Reshaping a minibinder against a stress-response A/B barrel protein

The target was a stress-response A/B barrel domain-containing protein from Verrucomicrobiota, possibly a single domain of a larger chain.

Target sequence: MVHHVVLFKLKPEVTPARIEEMMMNTRMQLLKIPEVLSIKCGKRIDPELPWPFFIAIDFESMDKFEIFREDPIQVKFMEEVIKPNTADSLSLDFEMDPGKDVRFS

The site lay mainly on the target's beta strands, where a 93-residue minibinder met it with its third strand and first helix.

Starting binder: GNEVTIRARARRTGKNELFLTLDIDGDEVVVDVKTNNLEDFVDIAVIAAVVAMILVQERKGRKLPDSAIVDIRDEDGEEETVRVPIPSDDDDQ

Predicted starting complex, target first:
Amino acid sequence: MVHHVVLFKLKPEVTPARIEEMMMNTRMQLLKIPEVLSIKCGKRIDPELPWPFFIAIDFESMDKFEIFREDPIQVKFMEEVIKPNTADSLSLDFEMDPGKDVRFS
Amino acid sequence: GNEVTIRARARRTGKNELFLTLDIDGDEVVVDVKTNNLEDFVDIAVIAAVVAMILVQERKGRKLPDSAIVDIRDEDGEEETVRVPIPSDDDDQ
Repeated sequence: MVHHVVLFKLKPEVTPARIEEMMMNTRMQLLKIPEVLSIKCGKRIDPELPWPFFIAIDFESMDKFEIFREDPIQVKFMEEVIKPNTADSLSLDFEMDPGKDVRFS
Repeated sequence: GNEVTIRARARRTGKNELFLTLDIDGDEVVVDVKTNNLEDFVDIAVIAAVVAMILVQERKGRKLPDSAIVDIRDEDGEEETVRVPIPSDDDDQ
């Protein structure tokens, strides 16, 4: 299983209402992509903390993750929802050993 | 336990890329970290380590600890230890 987690810094003009809109669009658009096993997204309660918005997506394998990365829905989502509202990103990718859930390497 | 120890070995693999090998209370995890700015290398490594720990604990059905102790060692053998408090009131919002 692959865990893809991205944390974002937001542009200064992004309001709490815009963050809620981004969260809604994340679920509505990306869940349409067949390779996506699950999506979590959220915001920090304390807006003074760094990295106030995140998306976490699970995939069955690296091959499925690569298919997701090229999906037109994902590409459009990045261009229309993420890129206009974010100033920076921190991407964390975790890959599991196939067939075992107690080992991470 | 109310405390989790994370031992991180960090290797810079590019201008804006780290590779972390984590030992999270005996569970090994590897993490690829990509960002646009590595000026705060330790802070980024700590964030990645804590996120990895949260995901491991959740997947194993374990409760989150009260704090995480992150011990970071880079390629030059330089070490830094950071204590990170973890909110306890169901605050993964």

The binder's strand paired with the backbone of target S91 and D93, while strand and helix together covered a hydrophobic row formed by target L90, L92 and F94. All structures and binding outcomes here were computed, not measured. Each mutant was made from and compared with the best binder so far, called the working design. Residues belong to the binder unless marked as the target's.

The first mutant was V33R+Q93N. On the pairing strand, V33 had rested against target L92, while the terminal Q93 had grazed target K43. The modelled interaction became much weaker, and the binder could not be placed reliably. Arginine probably brought too much bulk and charge to a site beside a leucine.

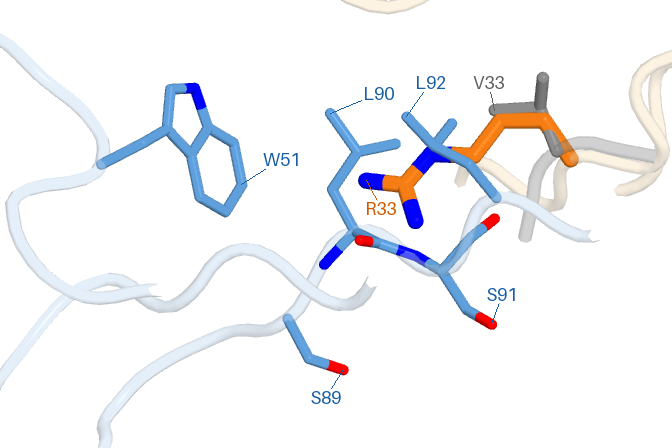
V33R overlaid on the earlier pose near target L90, S91 and L92, with the old side chain gray, the new one orange and target residues blue. The close-ups each come from a single predicted structure, whose polar contacts are dashed; the text goes by what most predictions agree on, which may be fewer bonds.

A52E+L55W changed two helix residues that both touched target F94. Predicted binding fell sharply, leaving no dependable pose. Burying a carboxylate against an aromatic ring is costly, and tryptophan may have crowded the same space.

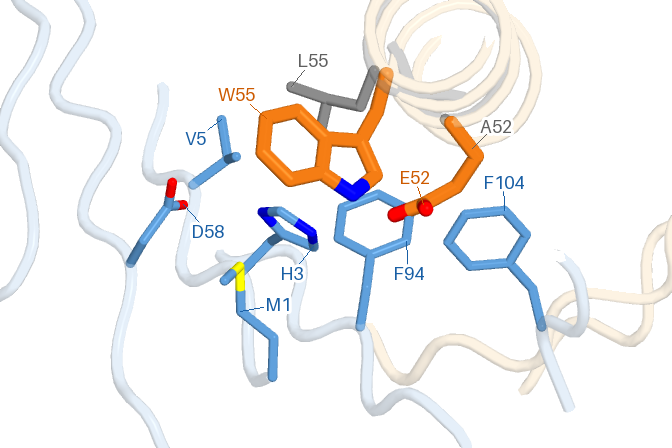
A52E+L55W overlaid on the earlier pose near target H3, V5 and F94.

Farther along the helix, V56R+K60I replaced residues with no lasting target contact. The modelled interaction weakened, and the placement became uncertain. The starting contacts did not explain why.

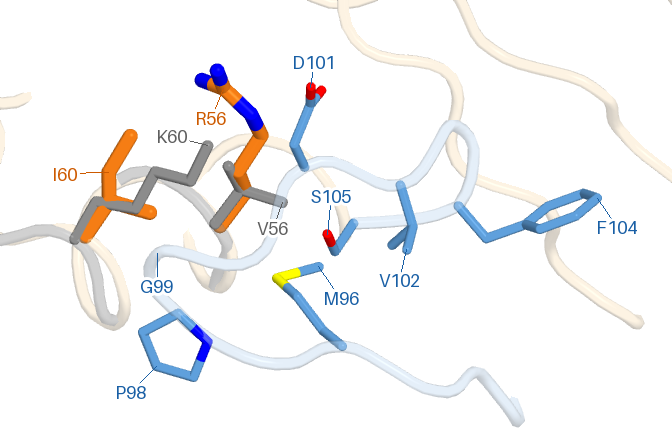
V56R+K60I with target M96, P98 and F104.

In I47V+A48P, the original helix residues had touched target L90 and L92, respectively. This mutant was predicted to bind more weakly and had no trustworthy pose. Proline tends to break helices, and the shorter valine may have reached the target less well.

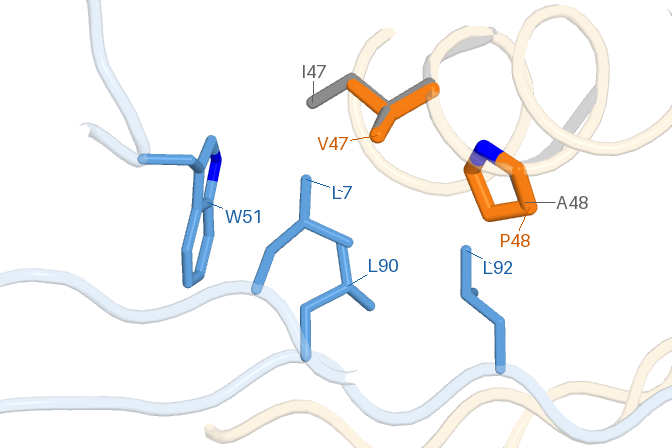
I47V+A48P overlaid on the earlier pose near target L90 and L92.

D27M+V33K+K34L altered the pairing strand. D27 had no regular partner, V33 touched target L92, and K34 made a backbone hydrogen bond to target S91 and a salt bridge to target D93. A large loss of modelled binding followed, with no settled pose. Shifting the lysine by one position probably moved its charge from an acidic partner onto hydrophobic surface.

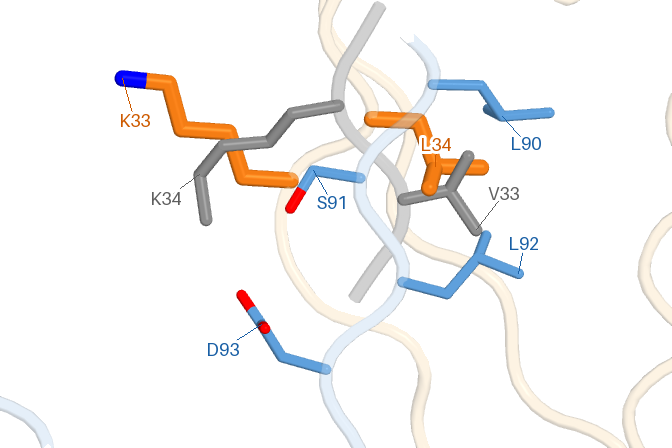
V33K+K34L overlaid on the earlier pose near target L92 and D93.

N36G+I47H+A52R replaced a loop asparagine that hydrogen-bonded to target D88 and helix residues lying against target L90 and F94. The modelled interaction was much weaker, its geometry unresolved. Polar groups on the helix's hydrophobic face were a plausible cause, as was the loss of the asparagine side chain.

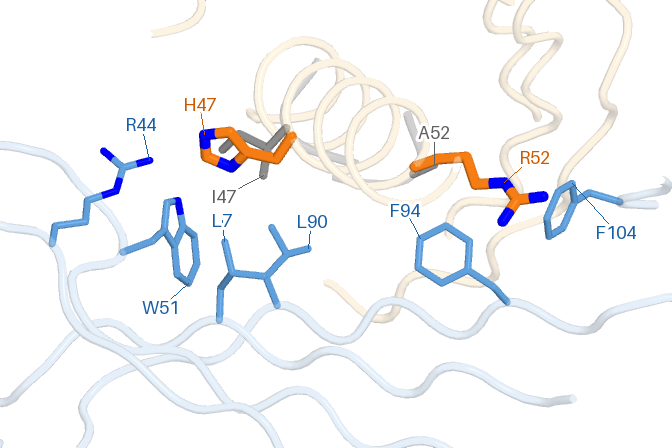
I47H+A52R overlaid on the earlier pose near target W51, L90 and F94.

Next came E28V+D32E+K34Q on the strand. E28 had no persistent contact, D32 paired with the backbone of target D93, and K34 bonded to target S91 and D93. Predicted binding dropped steeply, and no reliable complex emerged. Glutamine could not keep the lysine's salt bridge, which may have contributed.

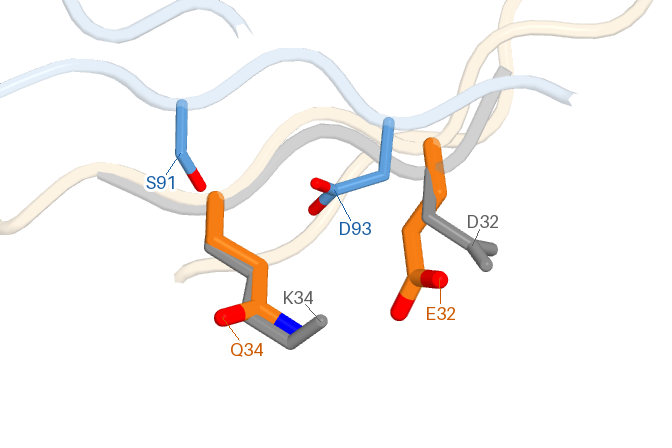
D32E+K34Q with target S91 and D93.

V33R+E58D changed the valine beside target L92 and a helix glutamate that formed a salt bridge with target K40. The result was a much weaker modelled interaction without a clear pose. Arginine at 33 had now accompanied two large losses, making it the likelier culprit, although the shorter aspartate might also have strained the bridge.

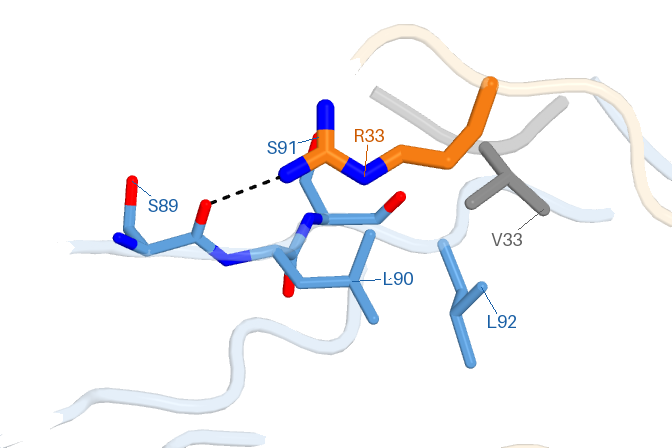
V33R with target L90, S91 and L92.

In V51I+K60R+E80H, only helix residue V51 had steady contacts, with target V5 and L92; K60 on the helix and E80 on the fifth strand had none. The modelled interaction grew much stronger, and this mutant became the working design. I51 lay against target F94, and V30 gained a backbone hydrogen bond to target E95, although A48 and R59 lost their packing contacts. R60 and H80 found no stable partner. Isoleucine's extra carbon may have seated the helix better and let the strand pairing extend.

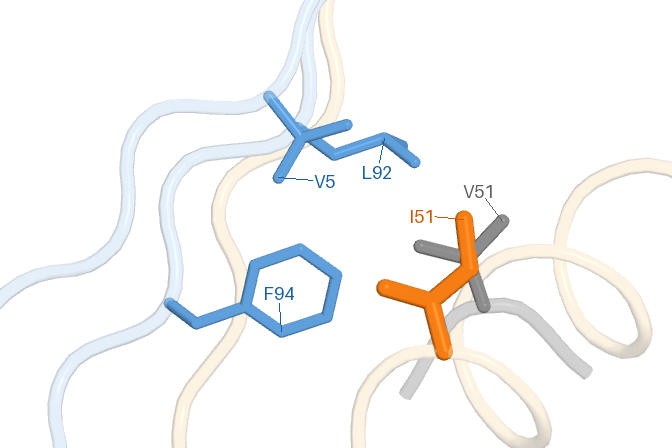
V51I with target V5, L92 and F94.

I51V+R60K reversed two of those substitutions, removing the isoleucine beside target F94 and the unpartnered arginine while keeping H80. Predicted binding weakened. V51 returned to target V5 and L92, and I44 and A48 picked up contacts with target L90 and L92. H80 alone therefore seemed insufficient for the earlier gain, with I51 the likelier contributor of the reversed pair because it touched the target.

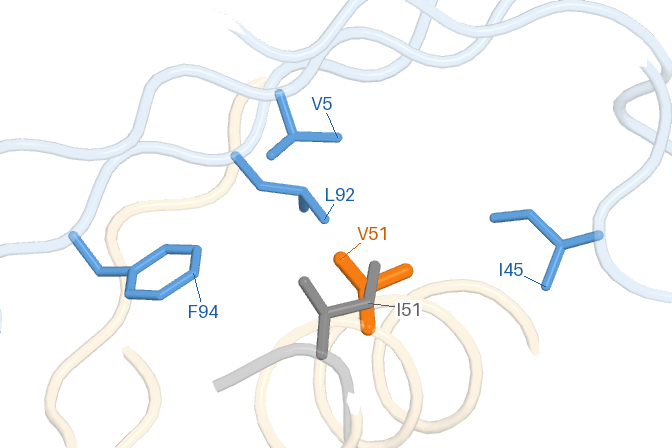
I51V with target V5, L92 and F94.

V30F+V33Q replaced the strand valines that paired with the backbone of target E95 and touched target L92. The modelled interaction weakened greatly, and the binder's position became doubtful. Glutamine probably suited the leucine poorly, though the phenylalanine's effect could not be separated.

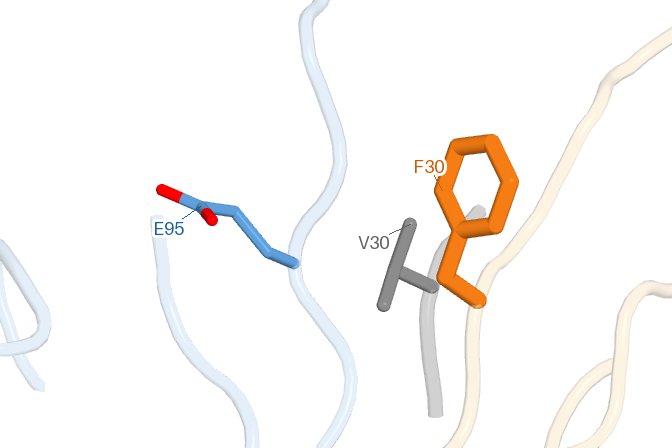
V30F with target E95.

E58R+D92F exchanged the glutamate bridging to target K40 and a tail aspartate that had only brushed target I45. The modelled interaction strengthened, and both substitutions were carried forward. F92 settled against target F54, while R58 sat near the like charge of target K40. The new aromatic contact probably outweighed that repulsion.

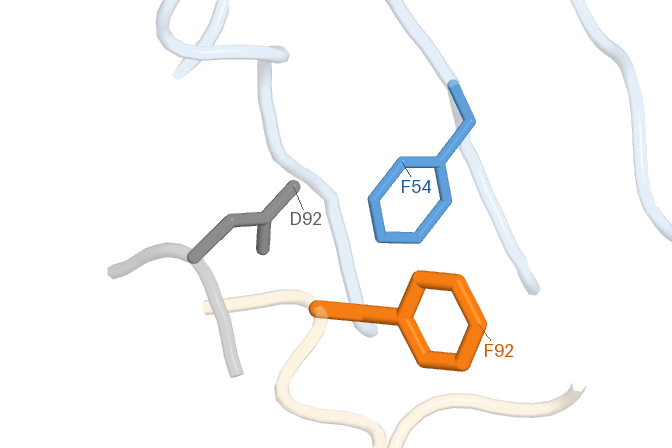
D92F beside target F54, with the old binder overlaid on the new pose.

V30Y+V33E revisited the valines facing target E95 and L92. Binding was predicted to be much weaker. Y30 kept the backbone bond and E33 still lay against target L92, but V29 lost target F94 and N36 lost its bond to target D88. A carboxylate pressed against leucine may have unsettled both ends of the strand.

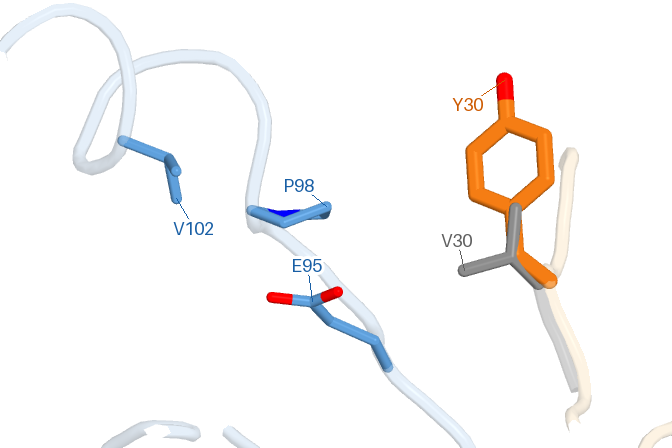
V30Y with target E95, P98 and V102.

In V29F+F92M+Q93Y, strand residue V29 had touched target F94 and M96, F92 had met target F54, and Q93 had skimmed target C41. Modelled strength was essentially unchanged, so the working design stayed. F29 retained target F94, M92 had no steady partner, and Y93 took over target F54. One aromatic tail residue apparently could stand in for another.

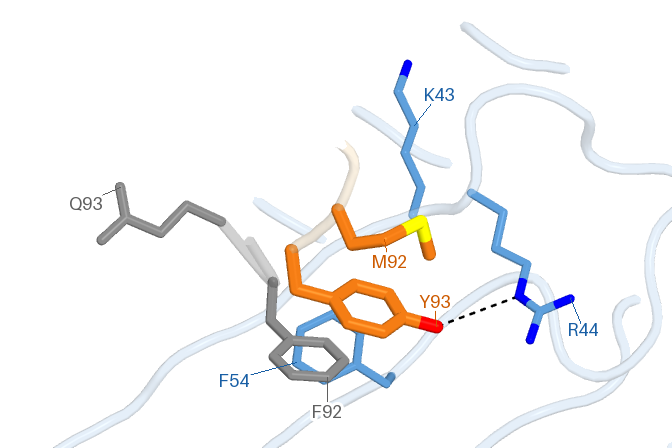
F92M+Q93Y near target K43, R44 and F54, with the old binder overlaid on the new pose.

K34I+I44R changed the strand lysine paired with target S91 and a helix isoleucine on target L90. The modelled interaction became far weaker. I34 preserved the backbone bond and R44 lay against target W51 and L90, but L55 lost target H3 and R59 lost a salt bridge to target D97. Accommodating the long arginine may have disturbed the helix's other end.

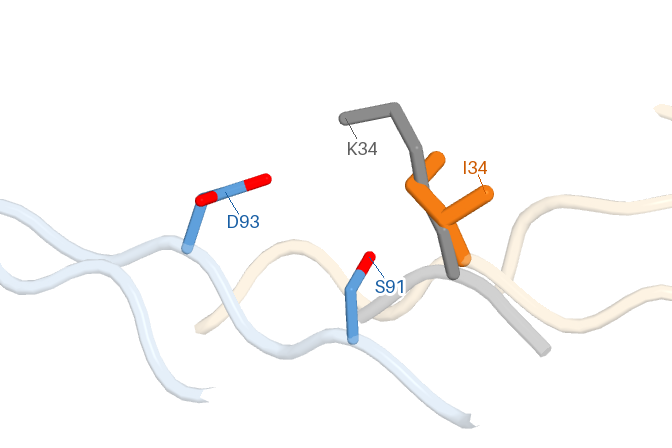
K34I with target S91 and D93.

V30K+R59E replaced the valine paired with target E95 and the helix arginine bridging to target D97. Predicted binding grew stronger, making this the working design. K30 only grazed target D93, F94 and E95, whereas E59 hydrogen-bonded to target H3 and rested against target M96. Glutamate can accept a hydrogen bond from histidine, and these contacts may have more than repaid those given up.

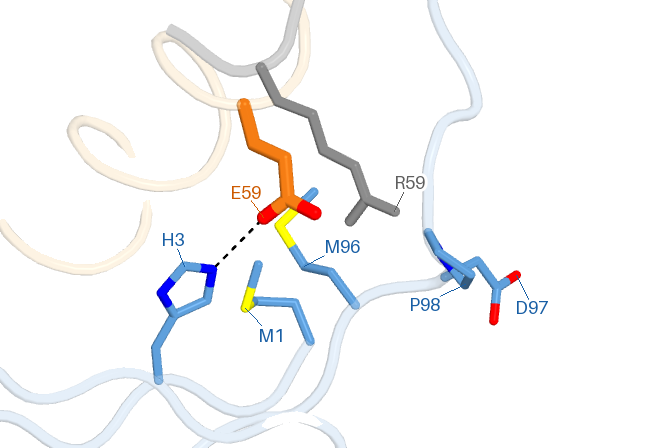
R59E with target H3, M96 and D97.

N36I+A48G removed the loop asparagine bonded to target D88 and a helix alanine in light contact with target L92. The modelled interaction was much weaker, with no convincing pose. Isoleucine's side chain cannot hydrogen-bond and glycine tends to loosen helices, so either could have been responsible.

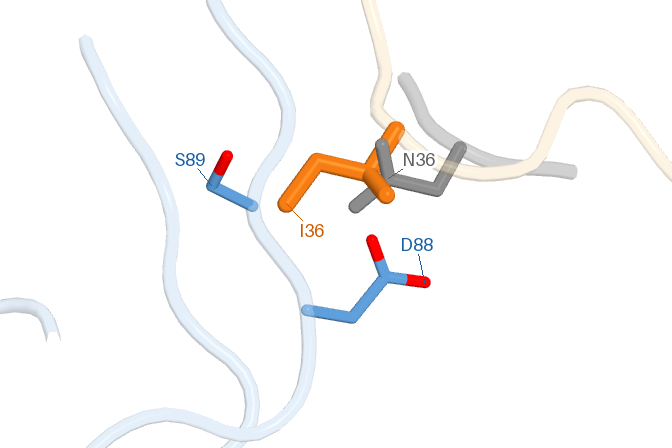
N36I with target D88 and S89.

In F41L+F92N, helix residue F41 had no consistent target contact, while F92 lay against target R44 and F54. Predicted binding declined sharply. Neither new residue held the target, and T35 lost target S89 and L90, although V29, K30 and V33 gained contacts. Losing the aromatic tail was a likely cause, but F41 may also have supported the binder's fold.

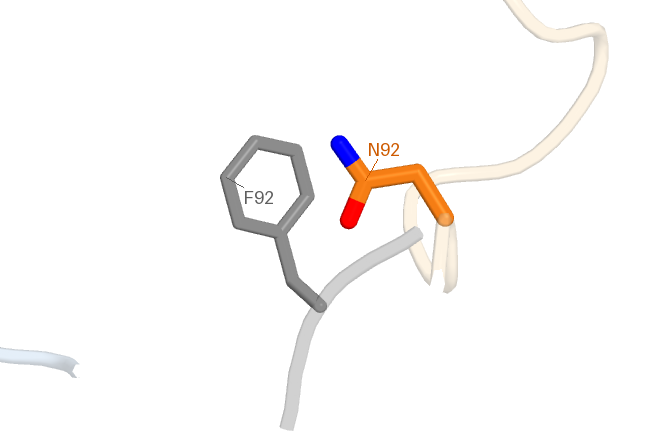
F92N, with the old binder overlaid on the new pose.

V33L+I47Q changed a valine that now lightly touched target L90, S91 and L92, and the isoleucine on target L90. A much weaker modelled interaction resulted. The binder shifted, with L33 against target L90 and Q47 only skimming the surface around target W51, while A52 and L55 lost target F94 and H3, respectively. Extra bulk at 33, polarity at 47, or both probably displaced the helix.

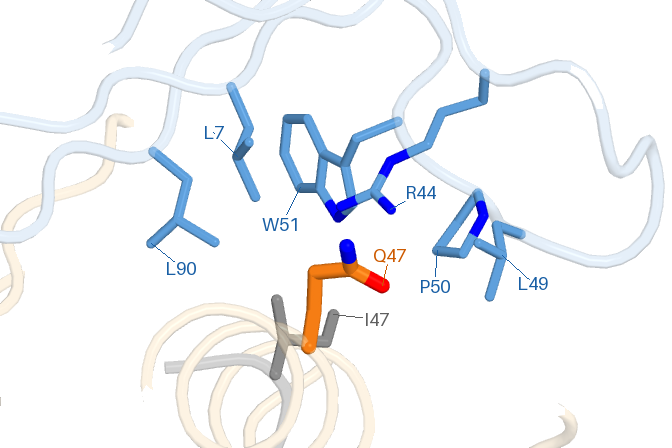
I47Q with target R44, P50, W51 and L90.

The best design overall carried V30K+V51I+E58R+R59E+K60R+E80H+D92F. Its interface was confidently predicted, and its modelled interaction was much stronger than that of the starting binder.

Final binder: GNEVTIRARARRTGKNELFLTLDIDGDEVKVDVKTNNLEDFVDIAVIAAVIAMILVQRERGRKLPDSAIVDIRDEDGEEHTVRVPIPSDDDFQ

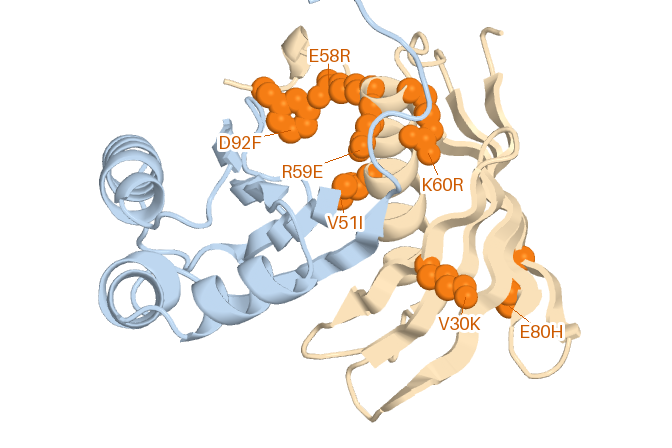
The final complex, with the target pale blue, the binder pale orange and side chains differing from the start as orange spheres.

Against this target, the predictions favored a paired strand beside a closely fitted hydrophobic face. D32 and K34 bonded to the backbone of target D93 and S91, while the polar T35 and N36 held target S89 and D88. Aliphatic side chains at 29, 31, 44, 47, 51, 52, 55 and 56 covered target L90, L92 and F94, with isoleucine apparently preferable to valine at 51, where it finally reached target V5, L7 and L92. Around this core, the favored design had a hydrogen-bond acceptor at 59 for target H3, R60 against target M96 and D97, and an aromatic tail residue on target F54, flanked by backbone bonds to target K43 and I45.

The predictions disfavored charged, polar or larger replacements for V33, charged or polar groups at 44, 47 and 52, helix breakers at 48, and removal of K34, N36 or the tail's only aromatic ring. Because every mutant combined substitutions, each of these single-position preferences remained an inference.